# A nanobody against Smittium thioredoxin

Target, thioredoxin from Smittium: MNQACRFSSSKANEQGGSIIHVTQKTFKDSVLESKVPTIVDFYADWCGPCRMLTPILESSIKENGNVNLAKVDTEAEHELALHYGITSLPTVIAFVNGEPTESFIGFKNKEFLASFIEKVSGK

Starting nanobody, numbered sequentially along the chain: QVQLVESGGGLVQAGGSLRLSCAASGITGSINSMAWYRQDPGKQRALVARILNGGRTAYDDSVKGRFTISRDNAKNTVHLQMNSLKPEDTAVYYCNAVTEDPPRFYWGQGTQVTVSS

In silico complex, binder last:
């Protein structure tokens, strides 16, 4: 059982701008029950476009400050990925009040991400 | 315009069965998956079952063995066979479709399922 690397750091749930790692066990509390819009990044370490997207997405989340980012490693969380129908990586899905809203697949540049995050935040 | 039209809800006694159906129309491109969600009063919608294009399925633990999701890809139709119904299954059930690219989530209007003792 490899639990040491999966860690919620959700101190900023009502502030936004937080980046948290979620698992099947923590997804409900961290994403579905969050009072802050939360963008979920479904990725895998072997996924080249994911590796290109992740740092830009993280930077954009911190710059915006009104939306959280939850990262899901699909190699570790097969059932969670299946529950949301993840068939291509990266898949990014925004959750607002526990409901999936906006989403995209594949690499996107910083301008796209800034606009996407702003739409999700409602600001 | 995308529309999901649900049918098959209603009132049934505990231990009974219902079959929900949902047809999706107006979708441009391919549907990646279809699903059923439920919503209890005052709560968020929760996934009950999902079926992907390739036929893979996922179920909430509470319905495994009792509910079966199936899909007719040619008609963009999904079904939920609900057997051995319990009062706890009482909820509004929503059909969901997710497109492939861009991935967009579409919802039906909901159909009430009421299971009486």
């Amino acid at each position: 059982m490899n639990q040491a690397c999966r860690f919620s750091s959700s101190k900023a749930n009502e502030q936004g701008g937080s980046i948290i790692h979620v698992t099947q066990k923590t997804f409900k509390d961290s994403v579905l029950e969050s009072k802050v819009p939360t963008i979920v990044d479904f990725y895998a370490d072997w996924c080249g476009p994911c590796r290109m997207l992740t740092p830009i997405l993280e930077s954009s989340i911190k710059e915006n400050g009104n939306v959280n980012l939850a990262k899901v490693d699909t190699e570790a969380e097969h059932e969670l990925a299946l529950h949301y129908g993840i068939t291509s990586l990266p898949t990014v899905i925004a959750f607002v009040n526990g409901e999936p809203t906006e989403s995209f697949i594949g690499f996107k540049n910083k301008e796209f991400l800034a606009s996407f995050i702003e739409k999700v935040s409602g600001k | 315009q995308v529309q999901l039209v649900e049918s098959g809800g209603g009132l049934v006694q505990a231990g009974g069965s219902l079959r929900l159906s949902c047809a999706a129309s107006g979708i441009t491109g391919s549907i990646n998956s279809m699903a059923w969600y439920r919503q209890d009063p005052g709560k968020q919608r929760a996934l009950v079952a999902r079926i992907l294009n390739g036929g893979r399925t996922a179920y909430d633990d509470s319905v495994k063995g009792r509910f079966t999701i199936s899909r007719d890809n040619a008609k963009n139709t999904v079904h939920l066979q609900m057997n051995s119904l319990k009062p706890e299954d009482t909820a509004v059930y929503y059909c969901n479709a997710v497109t492939e690219d861009p991935p967009r989530f579409y919802w039906g209007q909901g159909t009430q399922v009421t299971v009486s003792s």

Nothing here was measured: every structure and every effect on binding is a prediction.

## Mutant 1

T57->V, R104->N and F105->G gave a far lower predicted affinity than the starting nanobody, which remained the working design. T57 and R104 had only grazed the target, whereas F105, in CDR3, had packed against target I93 and P100. The mutant could not be placed reliably, but stripping the ring from that hydrophobic patch seemed the likeliest cost.

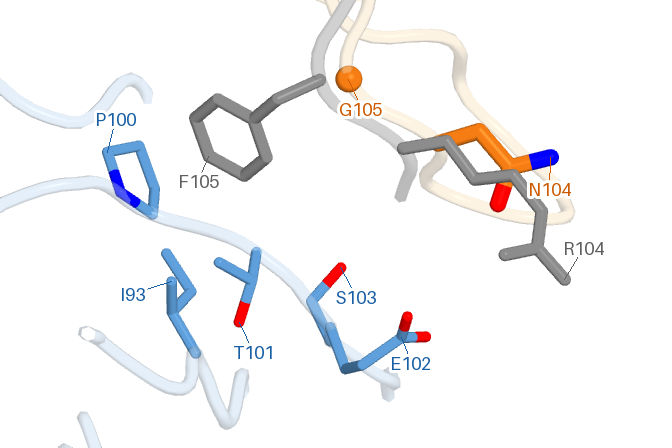
F105->G and R104->N overlaid on the earlier pose near target I93, P100 and S103, with old side chains gray, new ones orange and target residues blue. Only one of the repeated predictions is pictured each time, with dashes for its possible hydrogen bonds; a bond that most other predictions lack is treated as absent in the text.

## Mutant 2

With G54->S, R56->G and F105->Q, the nanobody was predicted to bind much more weakly. G54 had no stable partner, but R56 had leaned on target L82. Glycine removed that side chain, and glutamine offered a polar amide to nonpolar target I93 and P100. Either could have hurt, and no dependable complex emerged to distinguish them.

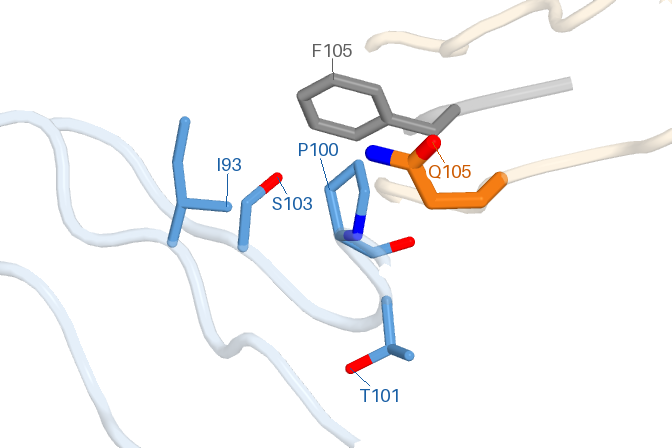
F105->Q beside target I93 and P100.

## Mutant 3

The pair R50->W and F105->Y badly underperformed in silico. R50, in CDR2, had hydrogen-bonded to the backbone of target H83 and rested against Y84, an arrangement a rigid indole would struggle to copy. Tyrosine kept the ring at 105 but added a hydroxyl near a hydrophobic surface. With the new pose uncertain, neither could be singled out.

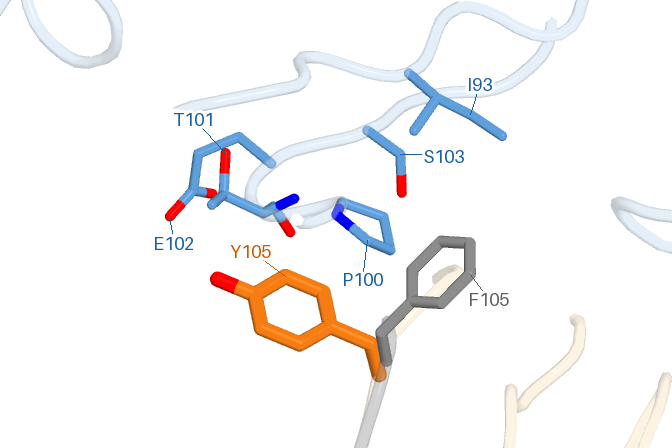
F105->Y superimposed on the earlier pose, near target I93 and P100.

## Mutant 4

R50->G with T57->L was expected to reduce affinity sharply, and gave no convincing binding mode. T57 had scarcely reached target L82, so suspicion fell on losing the arginine. Its guanidinium is a good donor for an exposed backbone carbonyl such as that of target H83.

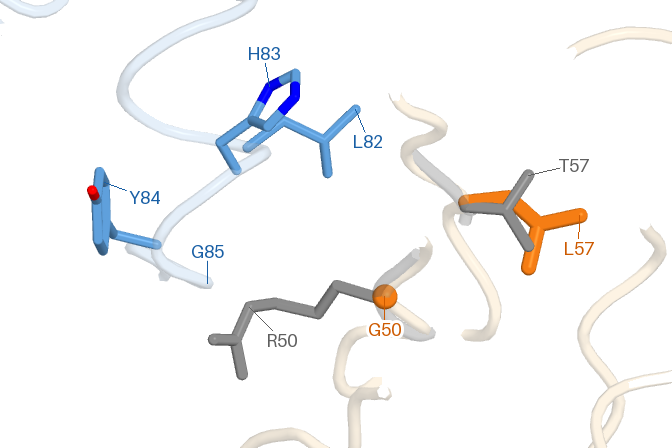
R50->G and T57->L set on the earlier pose, alongside target L82 to G85.

## Mutant 5

Predicted affinity was much lower after E100->T and F105->L. Binder E100 had merely brushed target I105, which made position 105 the likelier cause. Leucine is hydrophobic too, but may cover target I93 and P100 less well than a broad ring, although the model was too uncertain to show this.

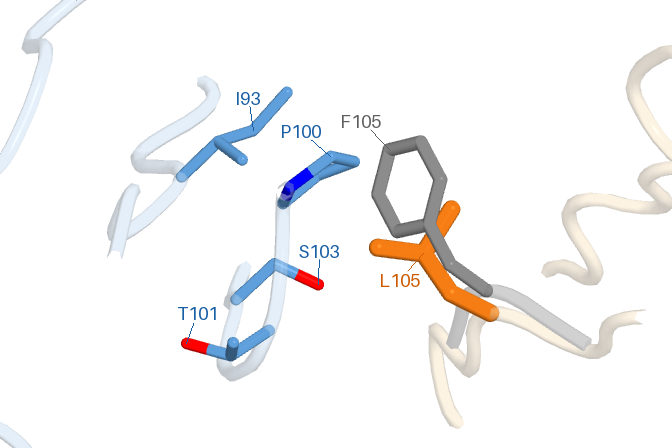
F105->L placed on the earlier pose, by target I93 and P100.

## Mutant 6

The mutant carrying N32->I, L52->I and F105->N was predicted to bind far worse. N32, in CDR1, had hydrogen-bonded to target T87 and the G85 backbone, while L52 had lain against target L82 and G85. No clear pose survived. Branched isoleucines may have fitted poorly there, but a small polar residue at 105 was an equally plausible cause.

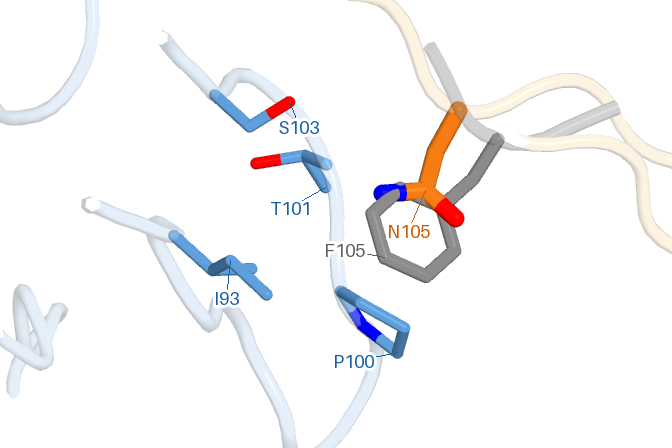
F105->N next to target I93 and P100.

## Mutant 7

A58->G and P103->A together underperformed heavily in silico, leaving the binding geometry unresolved. A58 had touched target L82 and H83. P103 had nestled against the target strand from S103 to I105, its backbone hydrogen-bonded to S103. Both substitutions removed packing surface and loosened the main chain, which probably made the bound shape harder to hold.

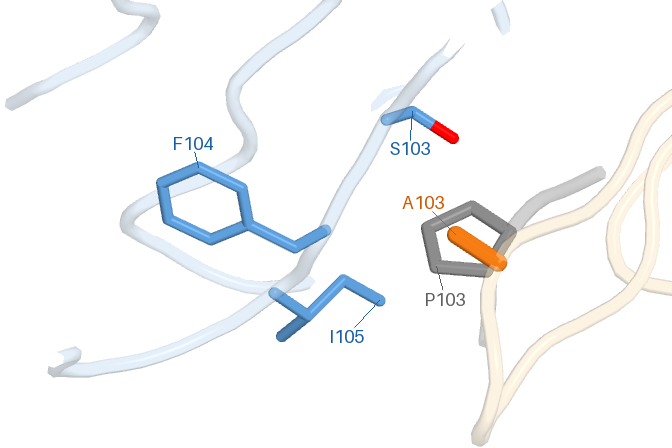
P103->A mapped onto the earlier pose, with target S103, F104 and I105.

## Mutant 8

Much weaker binding was predicted for N32->I, Y59->W and R104->L. Y59 and R104 had made only glancing contact with target H83 and S103, respectively. A bulky nonpolar group at 32 may have suited the polar groups of target G85 and T87 poorly, but without a trustworthy pose the contacts did not settle it.

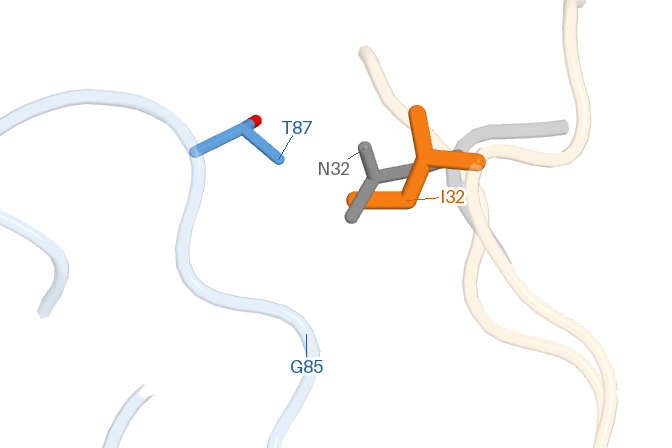
N32->I near target G85 and T87.

## Mutant 9

Combining R56->I, E100->G and P103->I was expected to reduce affinity greatly. R56 had contacted target L82, and E100 had been marginal. The new interface was undefined, but isoleucine lacks the ring by which proline restrains the backbone, and a nearby glycine could have further loosened CDR3 against target S103 to I105.

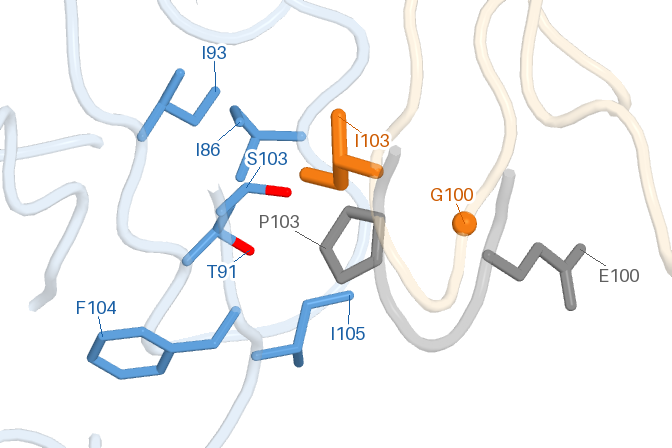
P103->I and E100->G with target residues including S103, F104 and I105.

## Mutant 10

N32->L, Y59->H and P103->I left predicted affinity far lower, with no credible placement on the target. Y59 had been peripheral. The other substitutions repeated earlier suspects: a larger, greasy side chain facing target G85 and T87, and loss of the proline that had fitted the target strand.

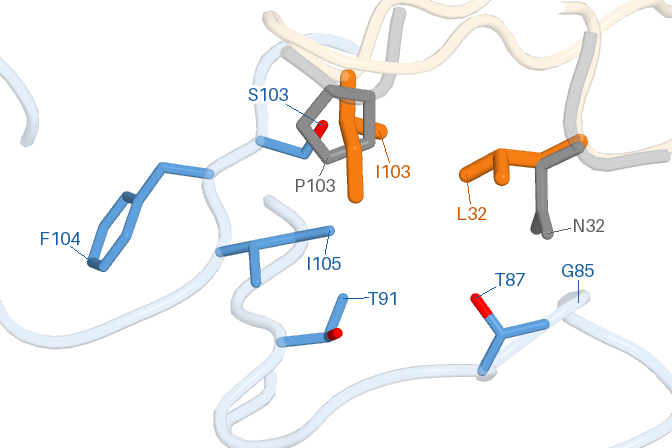
P103->I and N32->L near target G85, T87 and S103 to I105.

## Mutant 11

The nanobody with L52->P, R104->K and F105->L was predicted to bind much worse, and its contacts could not be assigned. Lysine preserved the charge at a marginal position. More plausibly, proline distorted CDR2 where it had met target L82 and G85, or leucine again fell short over target I93 and P100.

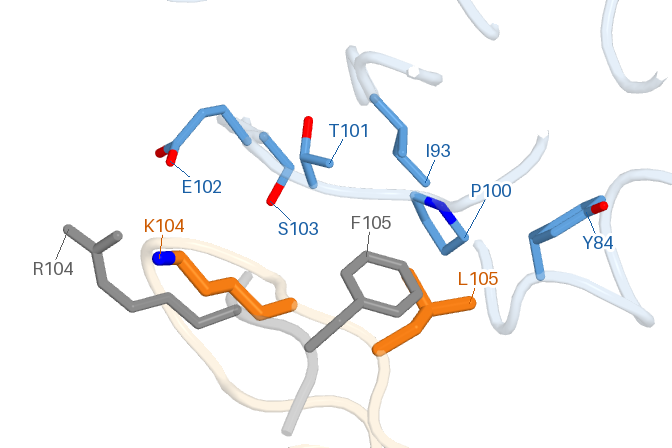
F105->L and R104->K beside target I93, P100 and S103.

## Mutant 12

L52->F with F105->W far outperformed the starting nanobody in silico and became the working design. F52 kept leucine's contacts with target L82 and G85 and extended to T87. W105 still covered target I93 and P100, but also packed against Y84 and hydrogen-bonded to its backbone. Tryptophan offers a wider ring and an NH donor that phenylalanine lacks, which probably suited this mixed surface.

Elsewhere, binder Q44 gained packing against target L32, and R104 a hydrogen bond to the target T101 backbone. Neither substitution was tried alone, so the credit belonged to the pair.

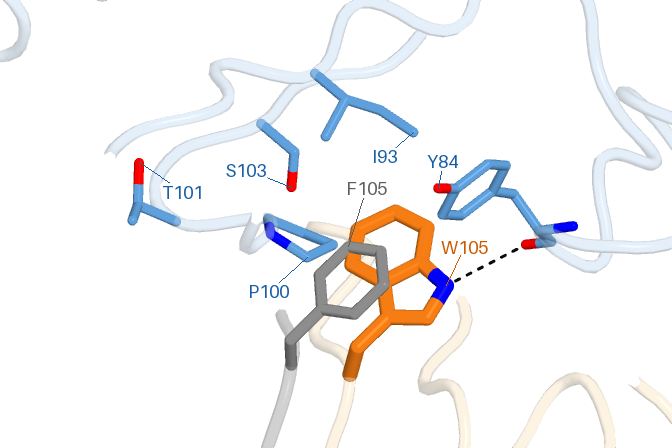
F105->W among target Y84, I93 and P100.

## Mutant 13

Against this new working design, F52->Y, E100->D and P103->G were predicted to bind far more weakly. Y52 held target T87 but lost L82 and G85, and D100 made no lasting contact. G103 kept a backbone hydrogen bond to target S103 but none of proline's packing. Binder N32 also lost its hydrogen bonds, and L47 its contact with target L82.

A new salt bridge from binder D101 to target K108, and new contacts from W105 to target T101, apparently could not compensate.

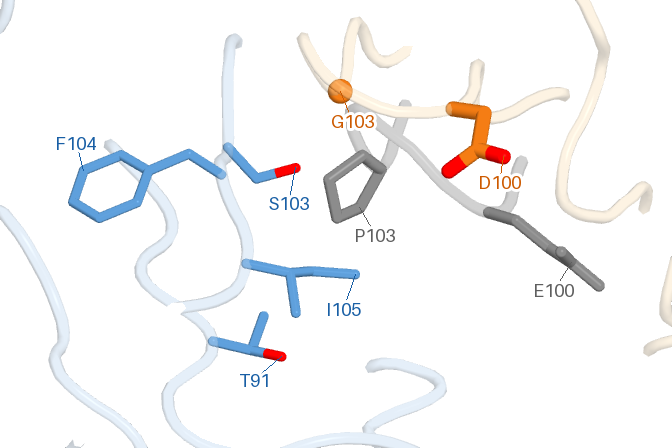
P103->G and E100->D by target S103, F104 and I105.

## Mutant 14

F52->S plus E100->F was expected to reduce affinity severely. Serine was probably too small to span target L82, G85 and T87 as the ring had. No reliable complex was obtained, so harm from the new phenylalanine at 100, a position that had only skimmed target I105, remained possible.

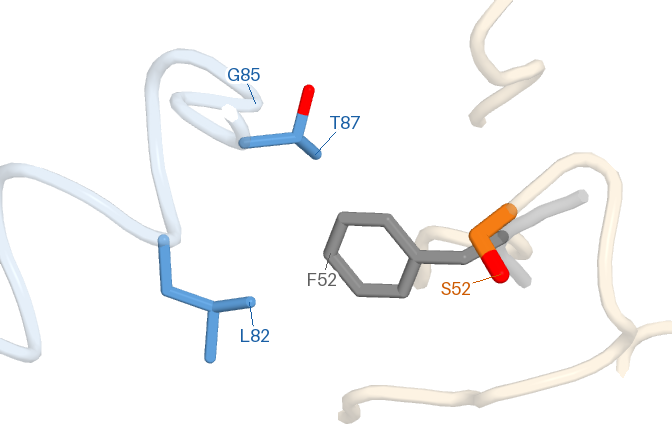
F52->S facing target L82, G85 and T87.

## Mutant 15

R50->Y, F52->E and P103->Y underperformed by a wide margin in silico. In the working design, R50 had hydrogen-bonded to the backbone of target L82 and H83 and lain against G85. The mutant, which found no settled pose, replaced that arginine, put a charge where F52 had covered target L82, and gave up the proline. Any of these might have sufficed.

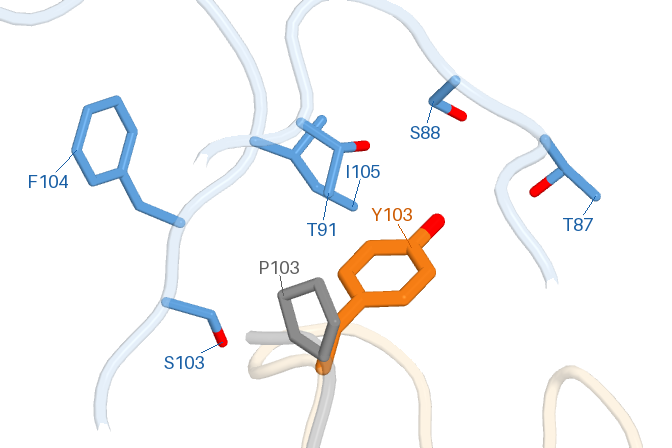
P103->Y overlaid on the earlier pose, near target T91 and S103 to I105.

## Mutant 16

Far worse binding was also predicted for R50->Y, R56->Y and P103->N. R56 no longer had a steady partner, which pointed to the other positions. Tyrosine probably could not reproduce arginine's bonds to the target L82 and H83 backbone, nor asparagine the proline's packing, though the mutant's own contacts were indeterminate.

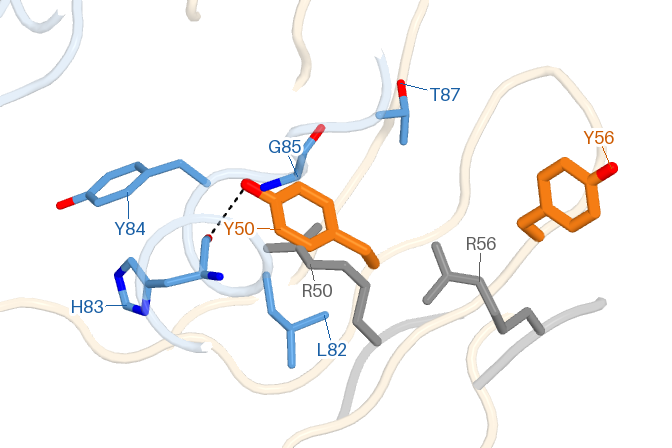
R50->Y and R56->Y alongside target L82 to G85 and T87.

## Mutant 17

After R56->G and P103->A, predicted affinity was much lower and the docking ambiguous. Since R56 had not been holding the target, this was the clearest hint that proline itself mattered against target S103 to I105, although an effect of glycine on the shape of CDR2 could not be excluded.

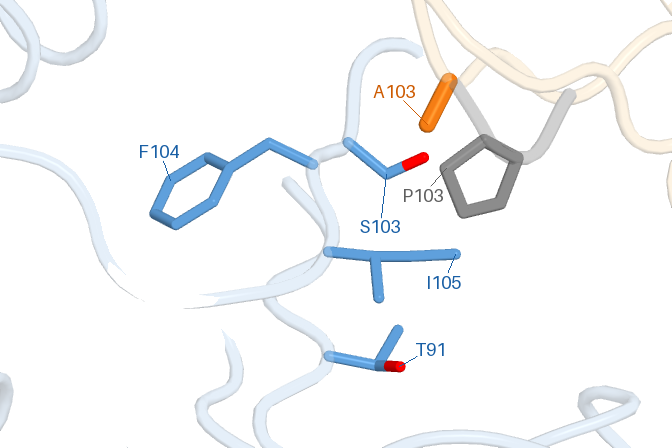
P103->A next to target S103, F104 and I105.

## Mutant 18

With N32->S, N53->D and V98->L, the nanobody was predicted to bind more tightly, and all three substitutions were kept. V98 had hardly reached target Y84, whereas the longer L98 packed against G85. Binder R104 also gained a hydrogen bond to target S103.

S32 gave up asparagine's hydrogen bonds and only grazed target T87, so those bonds were dispensable in this setting. Position 53 had no stable contact before or after. The leucine's packing was a plausible source of the gain, but was never isolated.

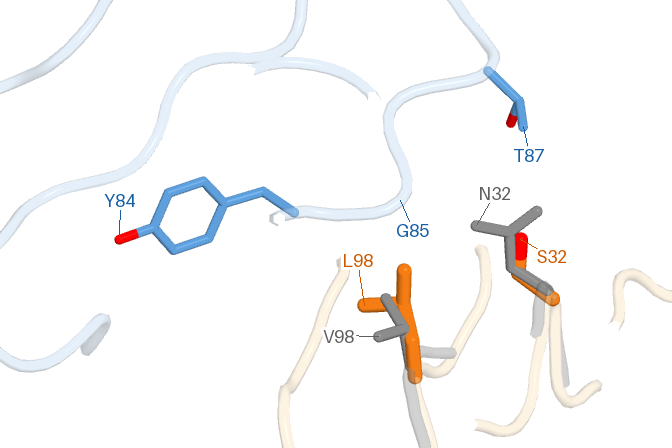
N32->S and V98->L near target Y84, G85 and T87.

## The final design

Mutant 18 was the best overall, with a predicted affinity far higher than the starting nanobody's. It carried N32->S, L52->F, N53->D, V98->L and F105->W.

Final sequence: QVQLVESGGGLVQAGGSLRLSCAASGITGSISSMAWYRQDPGKQRALVARIFDGGRTAYDDSVKGRFTISRDNAKNTVHLQMNSLKPEDTAVYYCNALTEDPPRWYWGQGTQVTVSS

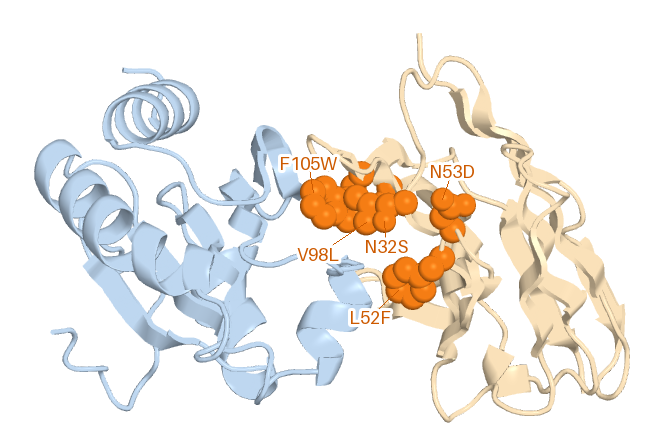
The final complex, with the target pale blue, the binder pale orange and side chains that differ from the start as orange spheres.

## What this target wants from a binder

Because substitutions always came in groups, the preferences at single positions are inferences. The predictions favored tryptophan at binder 105, covering target Y84, I93 and P100 and bonding to the Y84 backbone, together with phenylalanine at 52 across target L82 and T87. They also favored keeping proline at 103 against the target strand from S103 to I105, and arginine at 50 as a donor to the target L82 and H83 backbone. Leucine at 98, against target G85, did well alongside a small serine at 32. Binder Y37, Q44, L47 and A58 supplied further contacts, as did R104 through a salt bridge to target E102.

The predictions disfavored mutants that replaced R50 or P103, put a nonaromatic residue at 105, made 52 small or polar, or placed a bulky aliphatic group at 32. Even tyrosine at 52 or 105 appeared only in mutants predicted to bind far worse.